# Antibody substitutions against a DUF6951 family protein

A tryptophan set in a helix was the landmark of this site on a DUF6951 family protein from Candidatus Methanomassiliicoccus intestinalis. The binder was an antibody Fv, and each round introduced substitutions into the parent sequence, the best design up to that point. All structures and binding effects here were inferred by computation, not observed in experiments.

Target sequence: MATVVAHMRICDKTHTITATKRSDGDLEIKIASDCPKVAAYGENLGTLSLLDITDYEHSKINAAEMRKDISPTCISPIAIFNAAWLEMGMISQSLAQKVKENSIEFKSEEL

Starting heavy and light chains: VH: EVQLVESGPGLVKPSETLSLTCTVSRFSINDYYLTWIRQPPGKGLEWIGGILNGVYTLYSSWAKSRVTISVDTSKNQFSLKLSSVTAADTAVYYCARSGSDDDGTIGIFDLWGQGTLVTVSS VL: DIQMTQSPSSLSASVGDRVTITCQSIKSNGYLNVGWYQQKPGKAPKLLIYEADTLQSGVPSRFSGSGSGTDFTLTISSLQPEDFATYYCAGLDYKTLAFTFGQGTKVEIK

The two are predicted to dock like this:
């Protein structure tokens, strides 16, 4: 199983996303979140197929009905893709361990 | 020790179906991304397609209309069928494993079969 | 499908020469696992380098790989008699799980 943690500093929420490969090849997604909207999103995803993590247009992760309560700036959908890709072996394990994180950094050194 | 072995007819008639089987030992086909690659005589290597975790089939753009990859989990085998063959399909056919280790990371081909020549001739 | 453009298509070299082979990916977004293979006549390809710069176990240290993004290089620091072979780059695109090989580079004795 693979786990990623999304730290939403601007809303002060933390999303812990665990992807587990099932024996049928699909992914089970579990989200532990102190954001009620993201927790509900995680419960409604169910299992993800390979197409859900590779076909961005038709993915359940990106479905309008699934994301209707999720802020456009929330990174939880991106975190689900990253957890799923890590569990499926689609992100290099050695590179992930080396870099540890991706980030969005607000650059305003003159504030 | 040999872990991937290709088998099947070495001669196939034009317009018929080329059929090959890869027998896998020492690991489960359901845990890896397994592929077929070919090499026409005197030419380069060409990826055909593969099967991920015994479930998801993936094909190169040219293969989608002609190729079927399938598994027999009970025999730990996966197979290639290539329909409507012509002389251009004469090649050495390899089965190969993508990735190398116990954690199932998908990578470049780390294990290759010895290859089997299939000739398309009337 | 990605494309891997390999150059040169062939080269002649002497034992002890430094040999450089290049491979350029098209439509890569940086999530590309690039490997290098050596193939001798009648044999299956042998993996030399994976993940652009990581040496496969049992491969001599005179082989090295480098590059990132779209441009990748295989270097043989001092060519040995057993290194006369054909070399292929290969790319795995993690977005599609598709593989592509370069056209190959034949390294011949001068």
């Amino acid at each position: 199983m693979a786990t990623v943690v999304a730290h939403m500093r601007i809303c002060d929420k933390t999303h812990t996303i665990t992807a587990t490969k099932r024996s049928d090849g699909d992914l089970e997604i579990k989200i532990a979140s102190d954001c009620p909207k993201v927790a509900a999103y995680g419960e409604n995803l169910g299992t993800l197929s390979l197409l859900d993590i590779t076909d961005y247009e038709h993915s359940k992760i990106n479905a309008a009905e699934m994301r209707k309560d999720i802020s456009p700036t929330c990174i939880s959908p991106i975190a689900i893709f990253n957890a799923a890709w890590l569990e499926m072996g689609m992100i290099s394990q050695s590179l992930a361990q080396k870099v540890k994180e991706n980030s969005i950094e607000f650059k305003s050194e003159e504030l | 020790e040999v872990q991937l072995v290709e088998s099947g007819p070495g001669l196939v008639k034009p317009s018929e179906t080329l059929s090959l089987t890869c027998t896998v030992s020492r690991f489960s086909i359901n845990d890896y991304y397994l592929t077929w690659i070919r090499q026409p005589p005197g030419k380069g290597l060409e990826w055909i397609g593969g099967i991920l975790n015994g479930v998801y089939t993936l094909y190169s753009s040219w293969a989608k209309s002609r190729v079927t990859i399938s598994v027999d989990t009970s025999k730990n085998q996966f197979s290639l069928k290539l329909s409507s063959v012509t002389a251009a399909d004469t090649a050495v056919y390899y089965c190969a494993r993508s990735g190398s280790d116990d954690d199932g990371t998908i990578g470049i081909f780390d294990l290759w079969g010895q290859g089997t020549l299939v000739t398309v001739s009337s | 499908d990605i494309q891997m453009t390999q150059s040169p298509s062939s080269l002649s070299a002497s034992v002890g020469d430094r040999v450089t082979i290049t491979c350029q990916s098209i439509k890569s977004n940086g999530y590309l696992n690039v490997g290098w293979y050596q193939q001798k006549p009648g044999k299956a390809p042998k993996l030399l380098i994976y993940e652009a710069d990581t040496l496969q176990s049992g491969v001599p240290s005179r082989f090295s790989g480098s590059g990132s993004g779209t441009d990748f290089t295989l270097t043989i620091s001092s060519l040995q008699p057993e290194d006369f072979a054909t070399y292929y780059c290969a790319g795995l695109d993690y977005k599609t799980l598709a593989f592509t090989f370069g056209q190959g580079t034949k390294v011949e004795i001068k």

Numbering is sequential along each chain and follows no antibody convention.

## Round 1

Heavy Tyr56Phe with light Tyr94Ala + Lys95Leu + Leu97Phe greatly reduced predicted binding. Heavy Tyr56, in CDR-H2, had hydrogen-bonded to target Asp26 and the Leu50 backbone, while the CDR-L3 residues had covered target Leu50, Trp85 and Met90. The variant could not be placed reliably, but losing a hydroxyl and aromatic packing may have mattered.

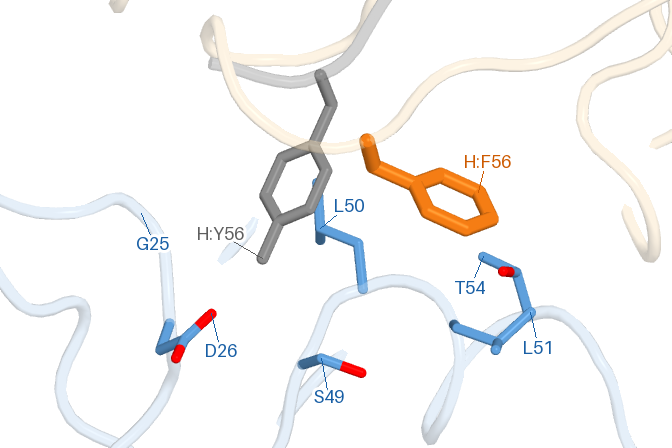
Heavy Tyr56Phe near target Asp26 and Leu50, with the old side chain gray, the new one orange and target residues blue. Each close-up shows one of several predicted models, with close polar atoms joined by dashes; the text counts only contacts that most of the models share.

## Round 2

Heavy Asn53Ser + Asp103Leu + Thr105Ile with light Lys95Gln was predicted to be damaging. The heavy residues had only grazed the target, whereas light Lys95 had rested against target Trp85. Glutamine's shorter hydrocarbon stretch may cover that ring less well, although the new arrangement was uncertain.

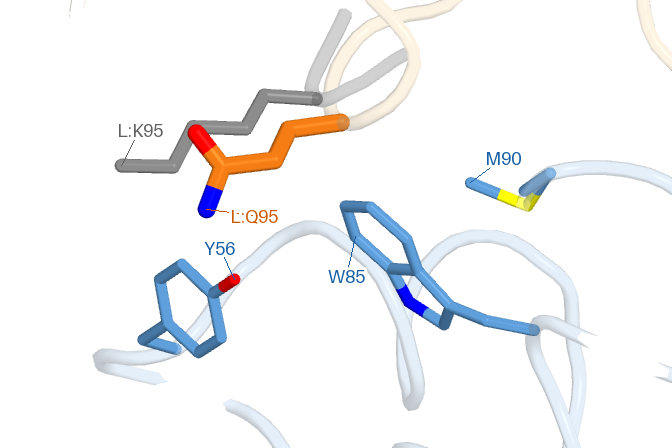
Light Lys95Gln, overlaid on the parent's pose, near target Trp85 and Met90.

## Round 3

With heavy Gly104Ser + Ile106Phe and light Thr96Ser + Phe99Trp, predicted binding was reduced. Heavy Ile106, in CDR-H3, had lain against target Gly89, their backbones hydrogen-bonded; neither light residue had made lasting contact. A rigid ring might crowd that close approach, but no dependable model emerged.

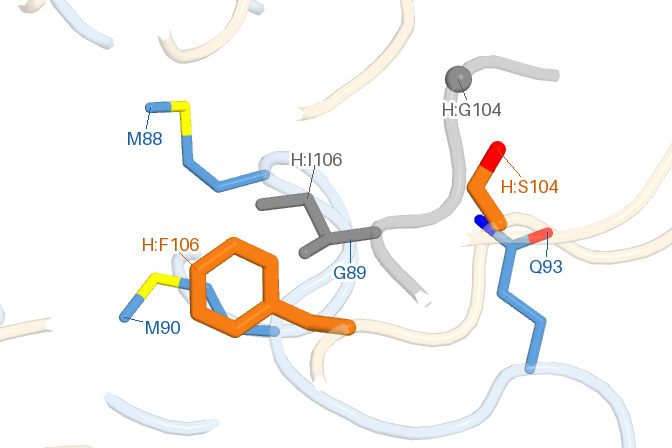
Heavy Gly104Ser + Ile106Phe near target Gly89 and Met90.

## Round 4

Heavy Tyr56Arg + Asp103Asn + Ile106Arg was predicted to be severely damaging. Arginines replaced the side chains lying against target Leu50 and Gly89. The complex was poorly defined, but the cost of burying charge is a plausible explanation.

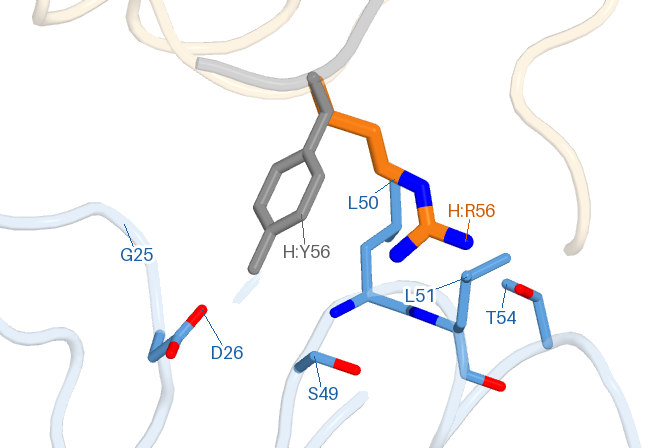
Heavy Tyr56Arg, overlaid on the parent's pose, near target Asp26 and Leu50.

## Round 5

Heavy Gly104Gln + Ile106Leu improved predicted binding and gave the new parent sequence. Leucine preserved the packing and backbone hydrogen bond with target Gly89, while glutamine brushed target Glu87, Gly89 and Gln93. The backbone of heavy Asp102 gained a hydrogen bond to target Gln93, suggesting that the pair helped CDR-H3 settle against the surface.

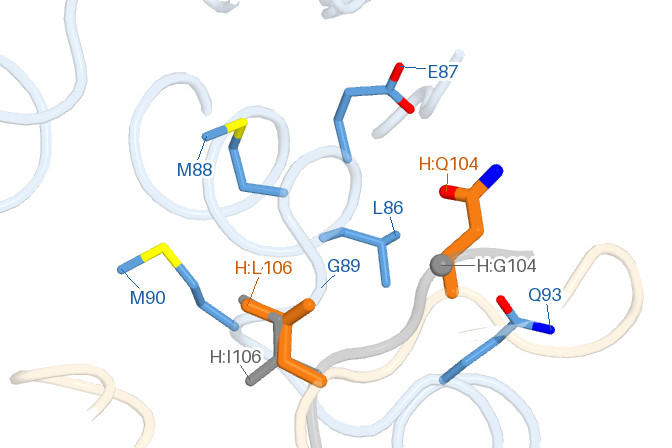
Heavy Gly104Gln + Ile106Leu near target Glu87, Gly89 and Gln93.

## Round 6

Heavy Gln104Asn + Thr105His with light Tyr94Asn sharply reduced predicted binding. Histidine stayed against target Ser92 but lacked threonine's hydrogen bond to the Gln93 backbone, and heavy Asp102 lost its bond too. Light Asn94 traded packing against target Met90 for a bond to its backbone and contact with Trp85. New bonds from heavy Asp103 to target Gln93 and Ser94 apparently did not compensate.

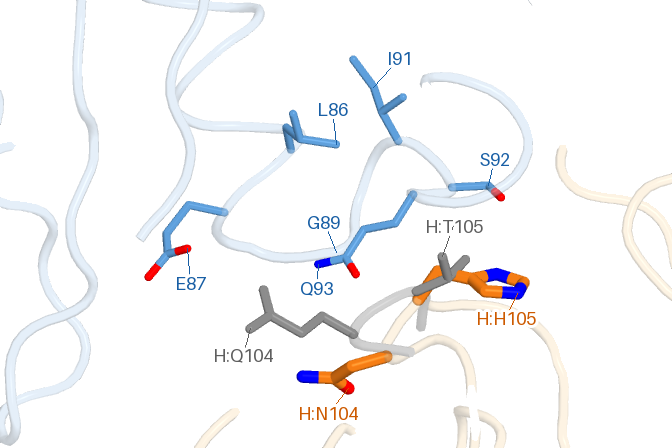
Heavy Gln104Asn + Thr105His near target Gly89, Ser92 and Gln93.

## Round 7

Combining heavy Tyr56Lys with light Tyr94Asn was predicted to be highly damaging. The tyrosines had packed against target Leu50 and Met90, respectively. Polar replacements probably suited these hydrophobic residues poorly, though their placement was unresolved.

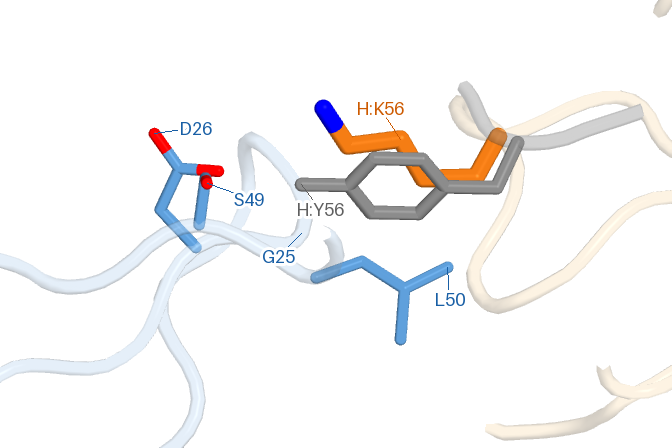
Heavy Tyr56Lys near target Gly25, Asp26 and Leu50.

## Round 8

Heavy Asn53Tyr + Gln104Lys with light Leu32Ile was predicted to be advantageous, and all three were carried forward. Heavy Tyr53 kept asparagine's contact with target Lys21, added packing against Met88 and hydrogen-bonded to the Met88 backbone. Heavy Tyr56 gained a bond to the target Gly25 backbone, although light Lys95 lost its packing with target Trp85. Heavy Lys104 made only glancing contacts and light Ile32 no steady ones, so tyrosine's longer reach is a likely but unisolated cause.

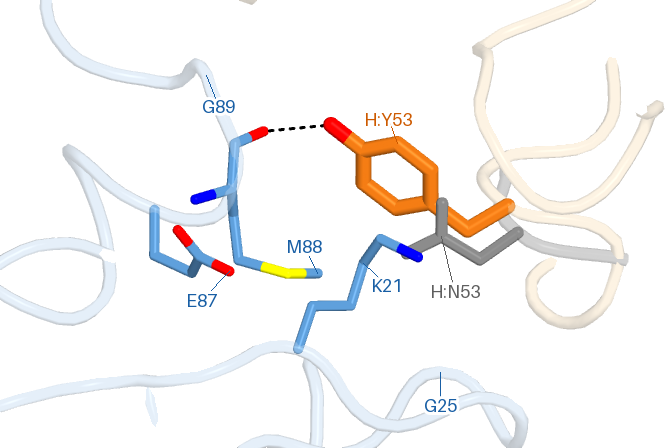
Heavy Asn53Tyr near target Lys21 and Met88.

## Round 9

After heavy Tyr56Met + Asp103Lys, predicted binding was greatly reduced. Methionine lay against target Leu50 and Thr54 but could not reproduce tyrosine's hydrogen bonds, and heavy Lys103 found no stable partner. Heavy Asp102 also lost its bond to target Gln93, and light Leu97 its packing with target Leu50. Hydrophobic contact alone seemed insufficient at heavy position 56.

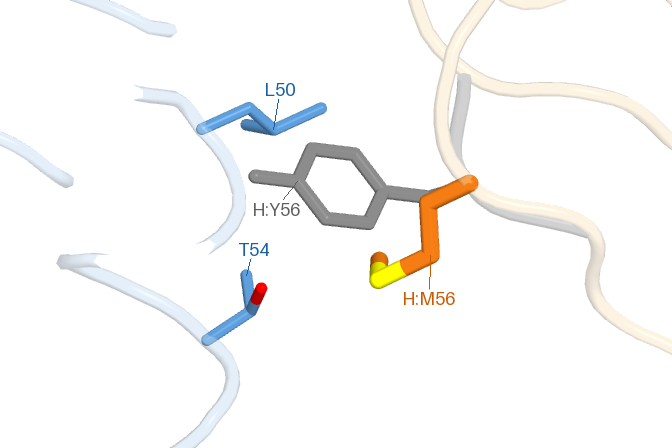
Heavy Tyr56Met near target Leu50 and Thr54, with the parent overlaid on the new pose.

## Round 10

Heavy Leu52Asn + Tyr56Phe + Thr105Arg with light Glu51Leu was predicted to be severely damaging. Heavy Leu52 had met target Leu50, and light Glu51, in CDR-L2, had hydrogen-bonded to target Ser92 and Ser94. Reversing the polarity of both while removing the tyrosine and threonine hydroxyls probably spoiled several matches; no reliable structure resulted.

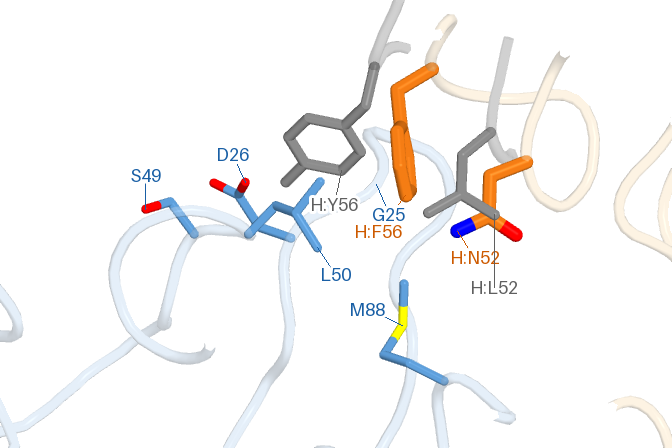
Heavy Leu52Asn + Tyr56Phe near target Asp26 and Leu50.

## Round 11

Heavy Tyr56Lys with light Tyr94Val strongly reduced predicted binding. Lysine kept contact with target Leu50 but lost tyrosine's hydrogen bonds and, despite its charge, formed no salt bridge with target Asp26. Valine retained target Trp85 but not Met90, perhaps being too short to span both. Heavy Leu52 also lost its packing with target Leu50.

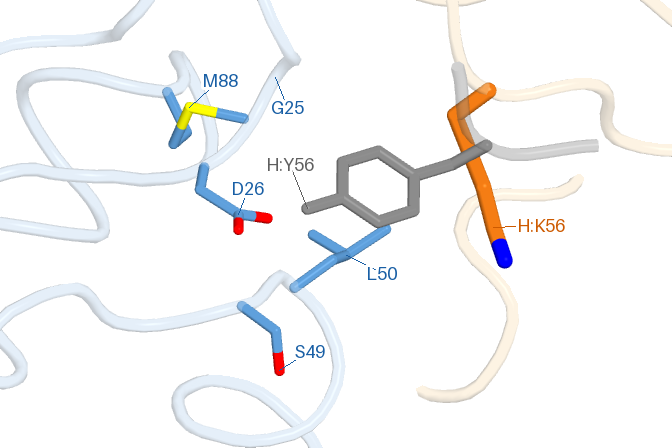
Heavy Tyr56Lys near target Asp26, Leu50 and Met88.

## Round 12

For heavy Asn30Tyr + Tyr56Ala, predicted binding was much reduced. Alanine merely skimmed target Leu50, leaving tyrosine's hydrogen bonds unmade, and light Leu97 stopped packing there. A new backbone hydrogen bond from heavy Tyr30, in CDR-H1, to target Lys21 seemed a poor exchange.

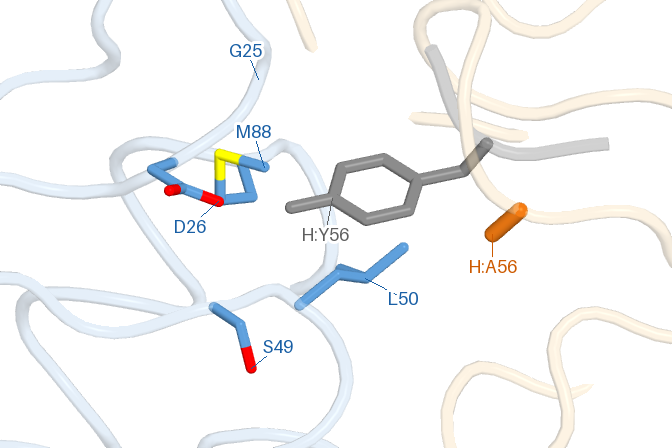
Heavy Tyr56Ala near target Gly25, Asp26 and Leu50.

## Round 13

Heavy Asp103Ser + Phe109Leu with light Tyr31Glu + Leu92Phe improved predicted binding, and all four entered the parent sequence. Serine grazed target Gln93 as aspartate had, and the other new residues made no persistent contact. Light Lys95 regained target Trp85 and heavy Lys104 now formed a salt bridge with target Glu87, while heavy Asp102 lost its bond to target Gln93. The substituted residues' own contacts did not explain the gain.

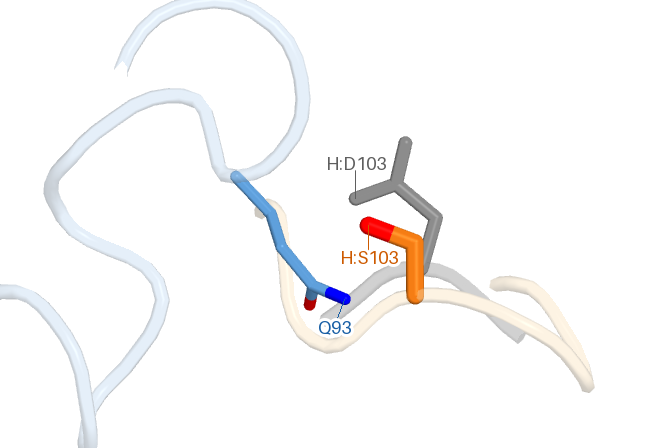
Heavy Asp103Ser near target Gln93.

## Round 14

Heavy Leu52Ala + Tyr53Asn + Lys104Asp + Thr105Val was predicted to be highly damaging. It shortened the side chains meeting target Leu50 and Met88 and removed threonine's hydroxyl. Aspartate might also repel target Glu87, lysine's former partner, although the variant's position remained uncertain.

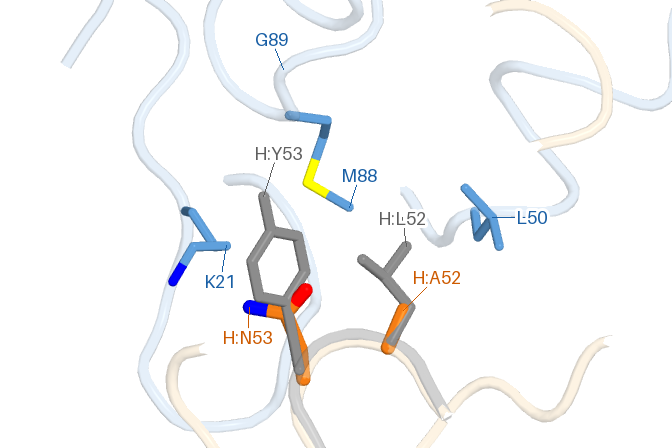
Heavy Leu52Ala + Tyr53Asn, overlaid on the parent's pose, near target Lys21, Leu50 and Met88.

## Round 15

Heavy Leu52Lys + Tyr56Arg + Thr105Val + Leu106Tyr greatly reduced predicted binding. Charged residues replaced those packed around target Leu50, and a bulky ring replaced the leucine beside target Gly89. Either could have disturbed the fit, but no trustworthy model showed how.

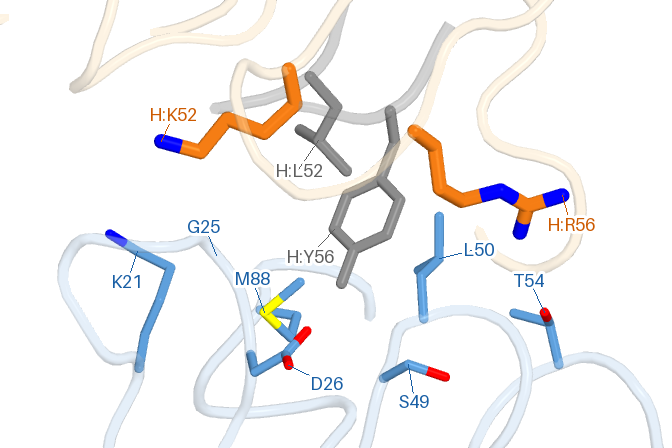
Heavy Leu52Lys + Tyr56Arg, overlaid on the parent's pose, near target Asp26 and Leu50.

## Round 16

With heavy Tyr56Leu + Lys104Asp + Thr105Arg and light Lys95Val, predicted binding was sharply reduced. The original residues had supplied hydrogen bonds to target Asp26 and Gln93, the salt bridge to Glu87 and packing against Trp85. Several probably suffered together, though the new contacts could not be determined.

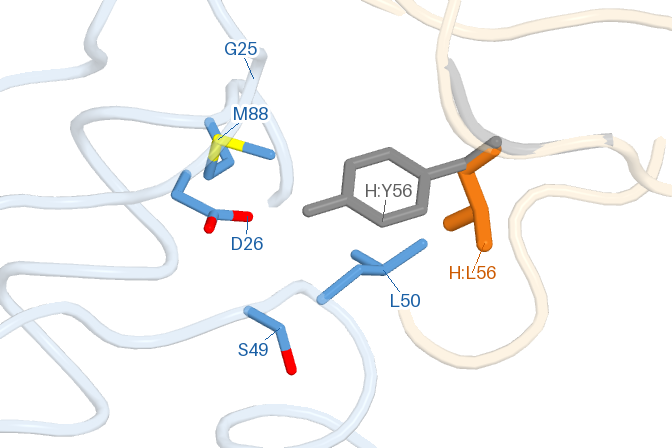
Heavy Tyr56Leu, overlaid on the parent's pose, near target Asp26 and Leu50.

## The final design and what the target wants

The best design came from round 13, with predicted binding greatly improved over the start. It carried heavy Asn53Tyr + Asp103Ser + Gly104Lys + Ile106Leu + Phe109Leu and light Tyr31Glu + Leu32Ile + Leu92Phe, and its interface was modelled with confidence.

Final sequences: VH: EVQLVESGPGLVKPSETLSLTCTVSRFSINDYYLTWIRQPPGKGLEWIGGILYGVYTLYSSWAKSRVTISVDTSKNQFSLKLSSVTAADTAVYYCARSGSDDSKTLGILDLWGQGTLVTVSS VL: DIQMTQSPSSLSASVGDRVTITCQSIKSNGEINVGWYQQKPGKAPKLLIYEADTLQSGVPSRFSGSGSGTDFTLTISSLQPEDFATYYCAGFDYKTLAFTFGQGTKVEIK

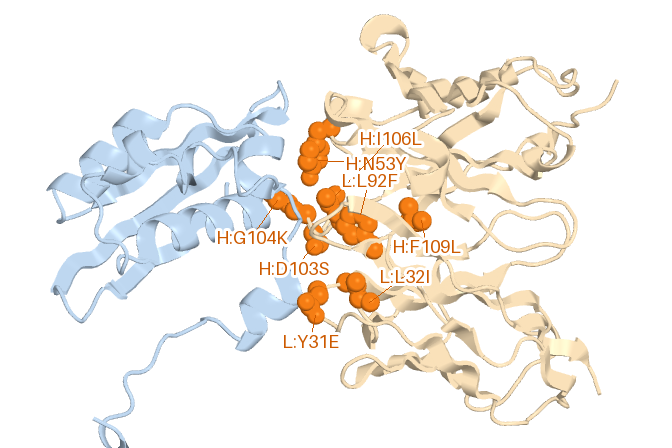
The final complex, with the target pale blue, the binder pale orange and side chains that differ from the start as orange spheres.

The predictions most consistently favored tyrosine at heavy position 56, where it combined packing against target Gly25 and Leu50 with hydrogen bonds to their backbones and to Asp26. Every variant replacing it fared far worse, although each carried other substitutions. They also favored nonpolar cover for target Leu50, Trp85, Met88 and Met90, supplied by heavy Leu52 and Tyr53 and by light Tyr94, Leu97 and the long side chain of Lys95.

Along target Glu87 to Ser94, the favored design offered a positive charge at heavy 104, a small hydroxyl-bearing residue at heavy 105, an aliphatic residue at heavy 106 with its backbone bonded to target Gly89, and a hydrogen-bond acceptor at light 51. With the caution that no substitution was tested alone, the predictions argued against charged or smaller side chains around target Leu50, smaller residues at light 94, aspartate at heavy 104, replacing heavy Thr105, and aromatic rings or arginine at heavy 106.